Side-chain replacements in a minibinder designed against DSY2926

The target is DSY2926, a UPF0342 family protein from Desulfitobacterium hafniense. The binding site is a largely helical surface with an adjoining loop, and it mixes hydrophobic, polar and charged side chains. All structures here are models, and every effect on binding is predicted from them rather than measured.

Target sequence: MSIYETAQQLAQQIKESDEYRDFIVAKELMKADEGHYKMIRDFQMKQFEIQQAQLFQLDISQGKQQELERLYSLLSLNPAAREYLEAEFRISRMINDVQKIIGEAIIDVLPLGFEDNDQPQILA

Starting binder sequence: SPELEEKLKGMSPAEKRMETLRHKAKEPLDKLLETWFAAAKYIALVLEDEGSLSEEEKREKIKLALAAIGVIATELAAAIKEAQQ

The binder has 85 residues and meets the target through its second and third helices. Each round makes one or more replacements in the reference, the best design so far, which is initially the starting binder.

Round 1 changes binder Leu21 to Val. The leucine, in helix 2, rests against target Leu112. The binder with this replacement is predicted to be comparable to the reference, and it is not kept. The shorter valine makes no lasting target contact, while binder Leu29 picks up target Leu110, which may compensate.

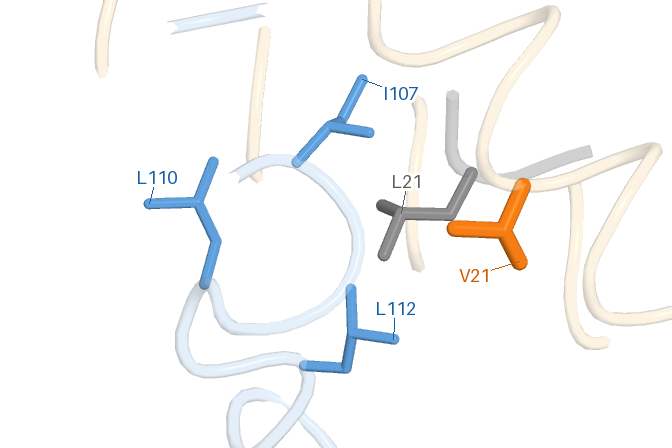
Binder Leu21 to Val with target Ile107, Leu110 and Leu112, showing the old side chain in gray, the new one in orange and target residues in blue. Each close-up shows one of several predicted models, with close polar atoms joined by dashes; the discussion ignores those that don't recur across predictions.

Round 2 combines binder Met18 to Ile and Leu45 to Phe, both in helix 2. Met18 lies against target Asp108 and Leu112; Leu45 contacts target Arg41, Gln44 and Met45 and has a backbone hydrogen bond to Arg41. Calculations indicate that the pair is neutral toward complex formation, and the reference stands. Ile18 only grazes its partners, and Phe45 keeps the packing without the hydrogen bond. New contacts, including a hydrogen bond from binder Glu48 to target Tyr37, may offset these losses.

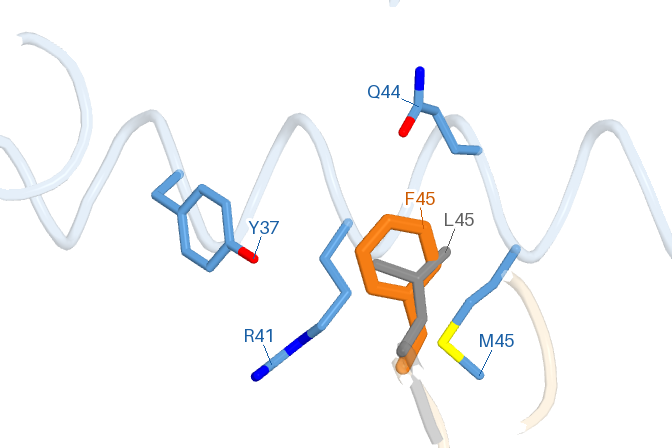
Binder Leu45 to Phe with target Tyr37, Arg41, Gln44 and Met45.

Round 3 changes binder Pro13 to Lys and Lys41 to Leu in helix 2. Pro13 has no stable target contact, whereas Lys41 forms a salt bridge with target Glu88 and a hydrogen bond with target Ser92. Together they are a neutral change for predicted binding and are set aside. Neither new residue engages the target. The lost polar links may be worth little, perhaps because water competes for them.

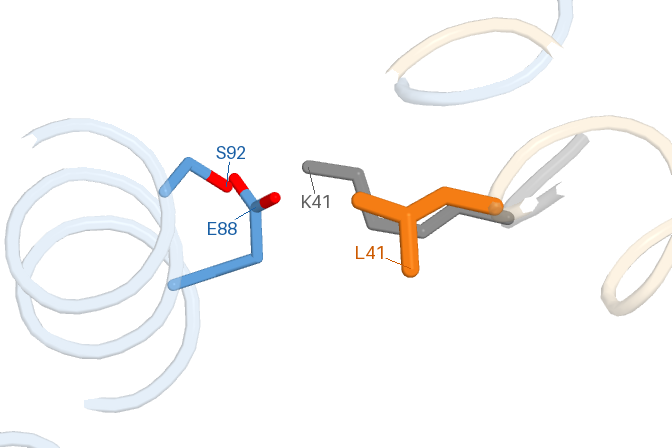
Binder Lys41 to Leu with target Glu88 and Ser92.

Round 4 pairs binder Glu5 to Arg, at a helix 1 position free of target contacts, with Leu33 to His in helix 2, where the leucine touches target Gln99. Modeled binding is preserved, and the reference is unchanged. Arg5 makes no contact, and His33 still meets Gln99, a polar partner that plausibly accepts either side chain. Binder Leu29 loses target Gly103 and Ile107 without evident net cost.

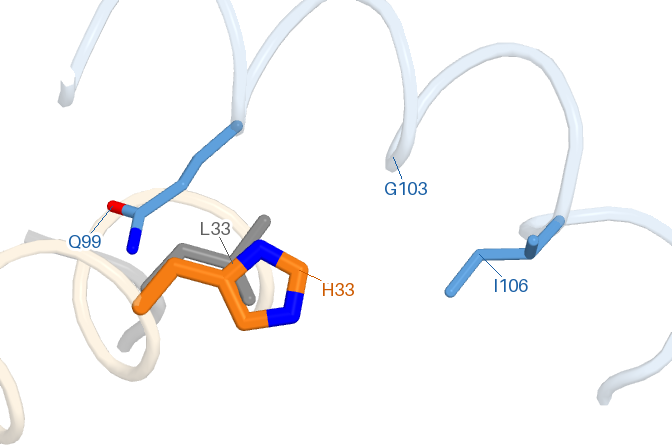
Binder Leu33 to His with target Gln99, Gly103 and Ile106.

Round 5 changes binder Gln84 to Asn near the end of helix 3, where the glutamine touches target Leu112. The replacement is expected to leave the binder about as potent as the reference and is not adopted. The shorter amide retains Leu112 and both contacts target Gly113 and hydrogen bonds to its backbone. A bond at this edge of the interface probably adds little.

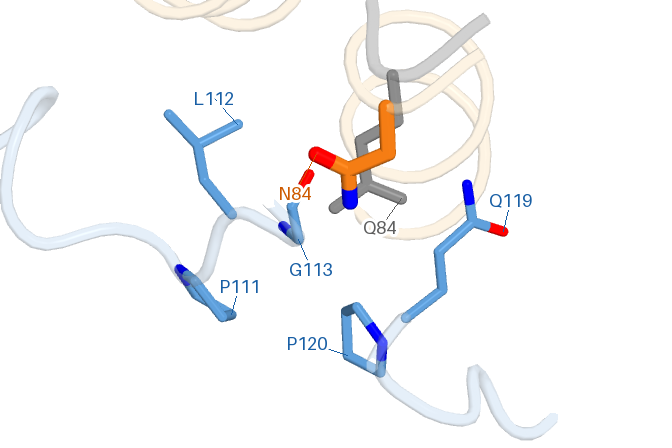
Binder Gln84 to Asn with target Pro111, Leu112, Gly113, Gln119 and Pro120.

Round 6 changes binder Pro13 to Glu, at a position with no steady partner on the target. This leaves predicted binding as it is, and the proline stays. Glutamate, like lysine earlier, forms no lasting contact, suggesting that charge here matters little.

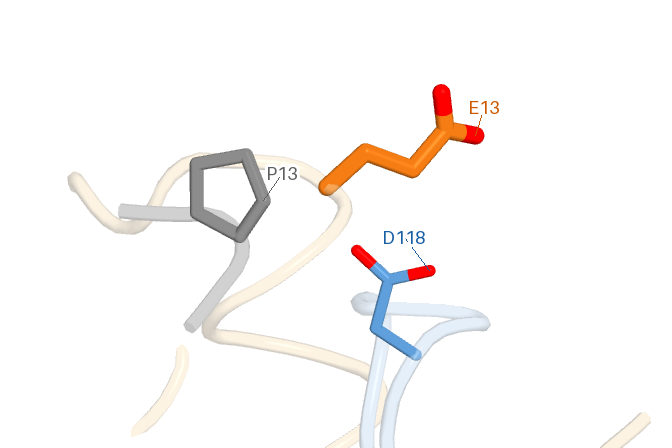
Binder Pro13 to Glu with target Asp118.

Round 7 changes binder Asp30 to Glu in helix 2, where the aspartate lies against target Lys100. The variant is computed to bind comparably to the reference and is not retained. Glutamate keeps the Lys100 contact but brings its charge close to target Glu104, so repulsion may cancel any benefit of the longer reach.

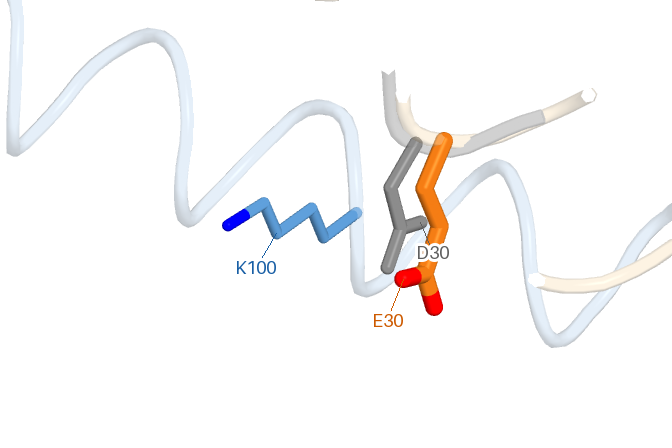
Binder Asp30 to Glu with target Lys100.

Round 8 makes binder Lys16 to Met and Glu48 to Ala. Lys16 does not engage the target; Glu48, late in helix 2, holds target Arg41 through a salt bridge and a backbone hydrogen bond. The calculations find the combination neutral for complex formation, so it is dropped. Met16 gains no partner and Ala48 only brushes Arg41, suggesting that this salt bridge is also dispensable.

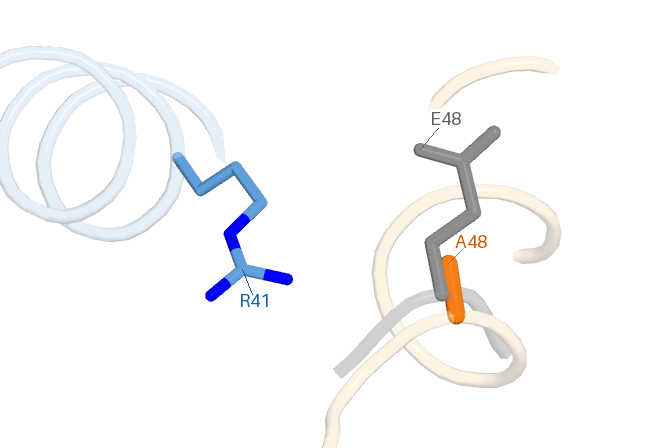
Binder Glu48 to Ala with target Arg41.

Round 9 introduces binder Glu34 to Val in helix 2 and Ala67 to Met in helix 3. Glu34 touches target Asn96 and pairs with target Lys100, while Ala67 touches target Phe56. The result is a neutral change in modeled binding, and neither is carried forward. Val34 keeps Asn96 but cannot form the salt bridge, and Met67 remains against Phe56. The effects could each be small or could cancel.

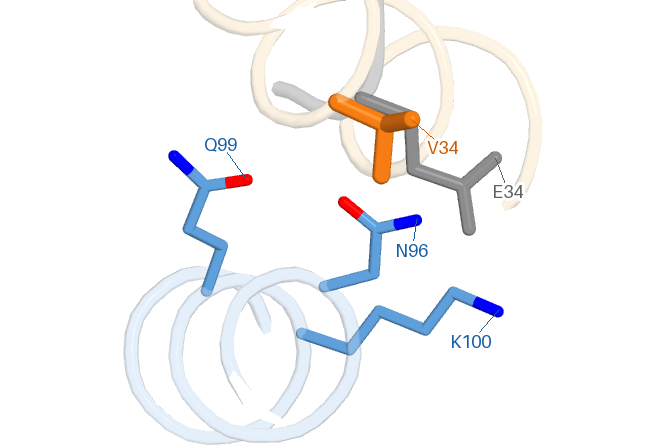
Binder Glu34 to Val with target Asn96, Gln99 and Lys100.

Round 10 combines binder Pro13 to His, where there is no steady contact, with Asp30 to Pro, where the aspartate meets target Lys100. Predicted binding is diminished, and the pair is rejected. Neither new residue contacts the target, and binder Lys26 loses its salt bridge to target Glu104. Although the replacements are not separated, Pro30 is the likelier cause: position 13 has tolerated other residues, and proline within a helix disrupts backbone hydrogen bonding.

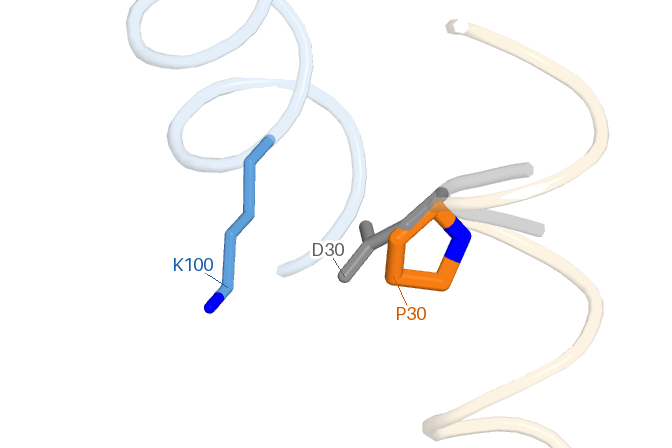
Binder Asp30 to Pro with target Lys100.

Round 11 pairs binder Glu5 to Met, off the interface, with Asp30 to Glu, again beside target Lys100. The binder is expected to remain equally potent, and the reference is retained. Met5 finds no partner, and Glu30 once more touches Lys100 while approaching the like charge of target Glu104, consistent with round 7.

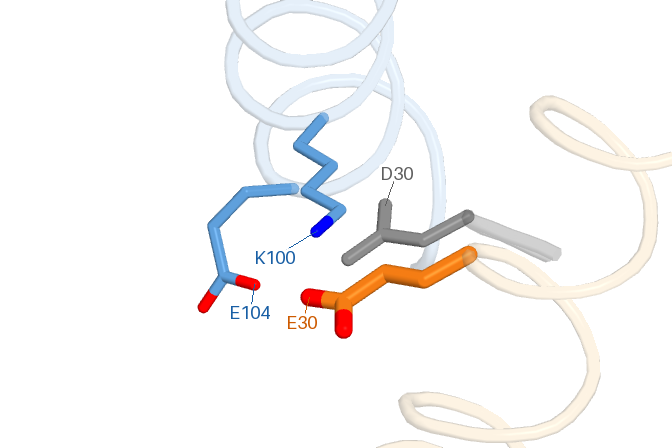
Binder Asp30 to Glu with target Lys100 and Glu104.

Round 12 changes binder Leu4 to Phe, at a noncontacting position in helix 1, and Leu33 to Arg, where the leucine meets target Gln99. Together they weaken predicted binding and are discarded. Phe4 makes no target contact, and Arg33 keeps Gln99. Arginine might be unwelcome near target Lys100, or phenylalanine might disturb the binder's fold, but the contacts do not settle the cause.

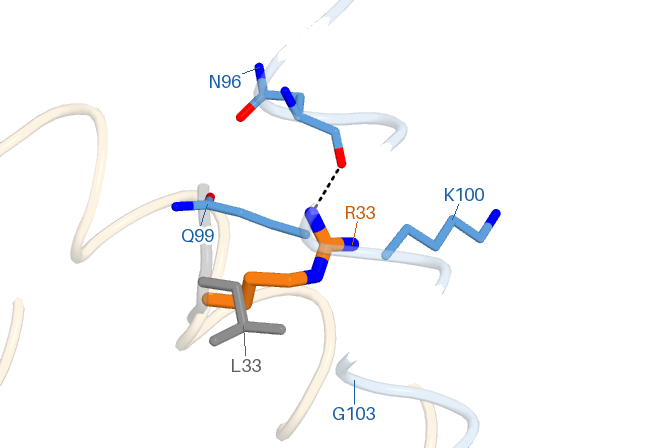
Binder Leu33 to Arg with target Asn96, Gln99, Lys100 and Gly103.

Round 13 makes binder Lys24 to Tyr in helix 2 and Leu64 to Ala in helix 3. Lys24 has no steady target contact; Leu64 lies against target Gln52 and has a backbone hydrogen bond to it. The binder with both is predicted to be stronger and becomes the reference. Tyr24 stays off the target, Ala64 keeps only the hydrogen bond, and binder Lys61 now reaches target Met45. Less bulk beside Gln52 may let helix 3 settle better, or tyrosine may stabilize the binder; neither replacement can be credited alone.

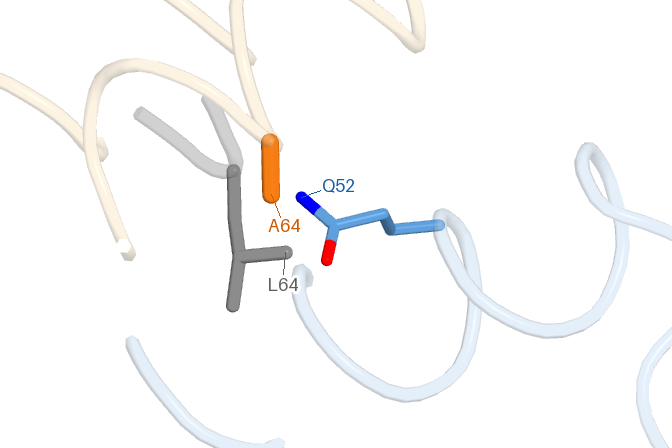
Binder Leu64 to Ala with target Gln52.

Round 14 changes binder Tyr42 to Arg and Ala65 to Lys. Tyr42, in helix 2, lies against target Met45, Phe48 and Glu49 and hydrogen bonds to Glu49; Ala65, in helix 3, also touches Phe48. Calculations indicate that the pair strongly disfavors complex formation, and it is rejected. The complex can no longer be modeled reliably, so no new contacts can be assigned. Two long, charged side chains probably suit the hydrophobic surface around Phe48 poorly, though their separate shares are unknown.

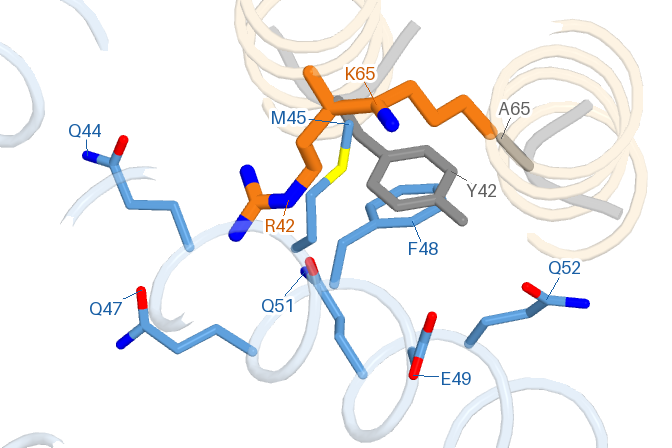
Binder Tyr42 to Arg and Ala65 to Lys with target residues including Met45, Phe48, Glu49 and Gln52.

Round 15 combines binder Leu21 to Tyr with Ala65 to Thr. In the current reference, Leu21 touches target Pro111 and Ala65 touches target Phe48. The pair is a setback for predicted binding and is not kept. Tyr21 contacts target Ile107, Pro111 and Phe114 and hydrogen bonds to the Ile107 backbone. Thr65 keeps Phe48 and bonds to target Gln52, while binder Ala64 loses its bond to that residue. The added contacts do not explain the decline; crowding by either larger side chain might.

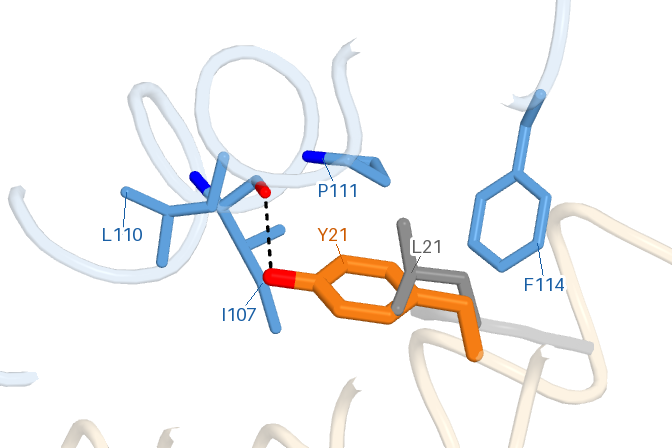
Binder Leu21 to Tyr with target Ile107, Leu110, Pro111 and Phe114.

Round 16 changes binder Ile72 to Arg in helix 3, where the isoleucine rests on target Leu55. Modeled binding is enhanced, and this variant becomes the reference. Arg72 still lies against Leu55 and forms no salt bridge with the target, so the contacts leave the gain unexplained. Its aliphatic stem may preserve the packing while its charged tip faces water.

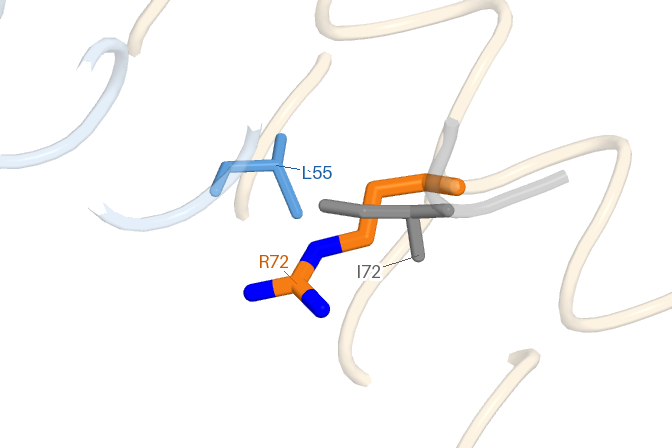
Binder Ile72 to Arg with target Leu55.

Round 17 changes binder Ala65 to Gln, where the alanine touches target Phe48. This is expected to make the binder less potent, and the alanine stays. Gln65 hydrogen bonds to target Gln52 but leaves Phe48, and neighboring contacts rearrange, with binder Ala39 also losing Phe48. Together with the lysine and threonine variants, this suggests that larger polar residues fit poorly here.

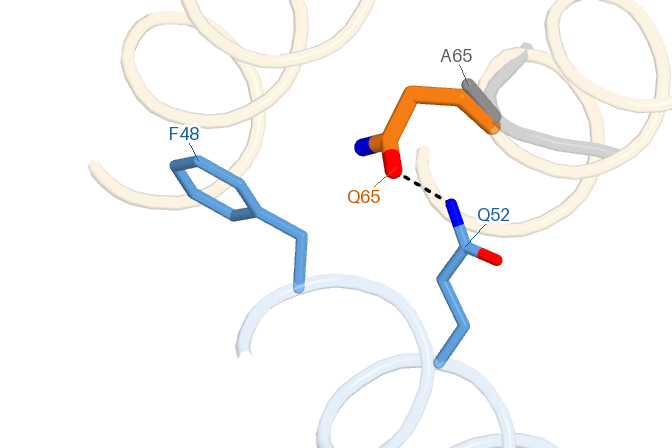
Binder Ala65 to Gln with target Phe48 and Gln52.

The best design overall is that of round 16, carrying Lys24 to Tyr, Leu64 to Ala and Ile72 to Arg. It is predicted to bind far better than the starting binder, and its interface is modeled with confidence.

Final binder sequence: SPELEEKLKGMSPAEKRMETLRHYAKEPLDKLLETWFAAAKYIALVLEDEGSLSEEEKREKIKAALAAIGVRATELAAAIKEAQQ

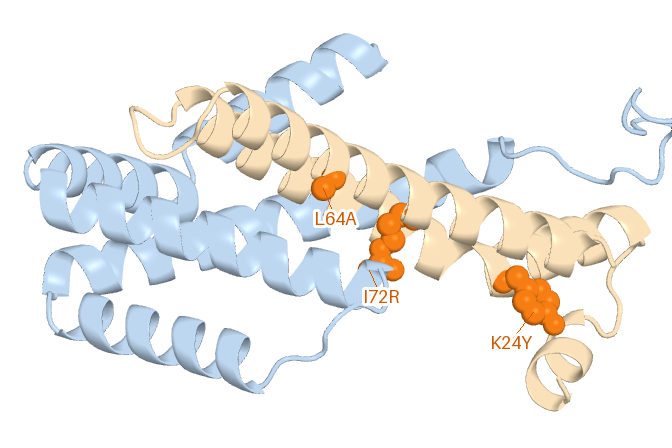
The whole final complex, with the target in pale blue, the binder in pale orange and side chains that differ from the start as orange spheres.

Against this target, the predictions favor close, largely nonpolar packing around target Phe48, supplied by small residues at binder positions 38, 39 and 65 and the aromatic Tyr42, which also bonds to target Glu49. Binder Leu45 extends this patch over target Arg41, Gln44 and Met45, and phenylalanine appears tolerated there. Along helix 3, the favored design has Ala64 beside target Gln52, Ala67, Ala68 and Val71 against target Phe56, and Val71 and Arg72 against target Leu55.

Elsewhere, nonpolar binder residues carry much of the modeled interface, several of them untested: Phe37 on target Ile95, Ala25 and Leu29 on target Ile107, and Leu21 and Ile80 on the target loop. Binder Arg22 and Lys26 complement the acidic target Glu104 and Asp108, whereas the salt bridges from binder positions 34, 41 and 48 each seem expendable. The predictions argue against larger polar residues at binder position 65 and, less directly, against proline at 30 and arginine at 33 or 42. They also give no support for adding hydrogen bonds at the expense of a close fit.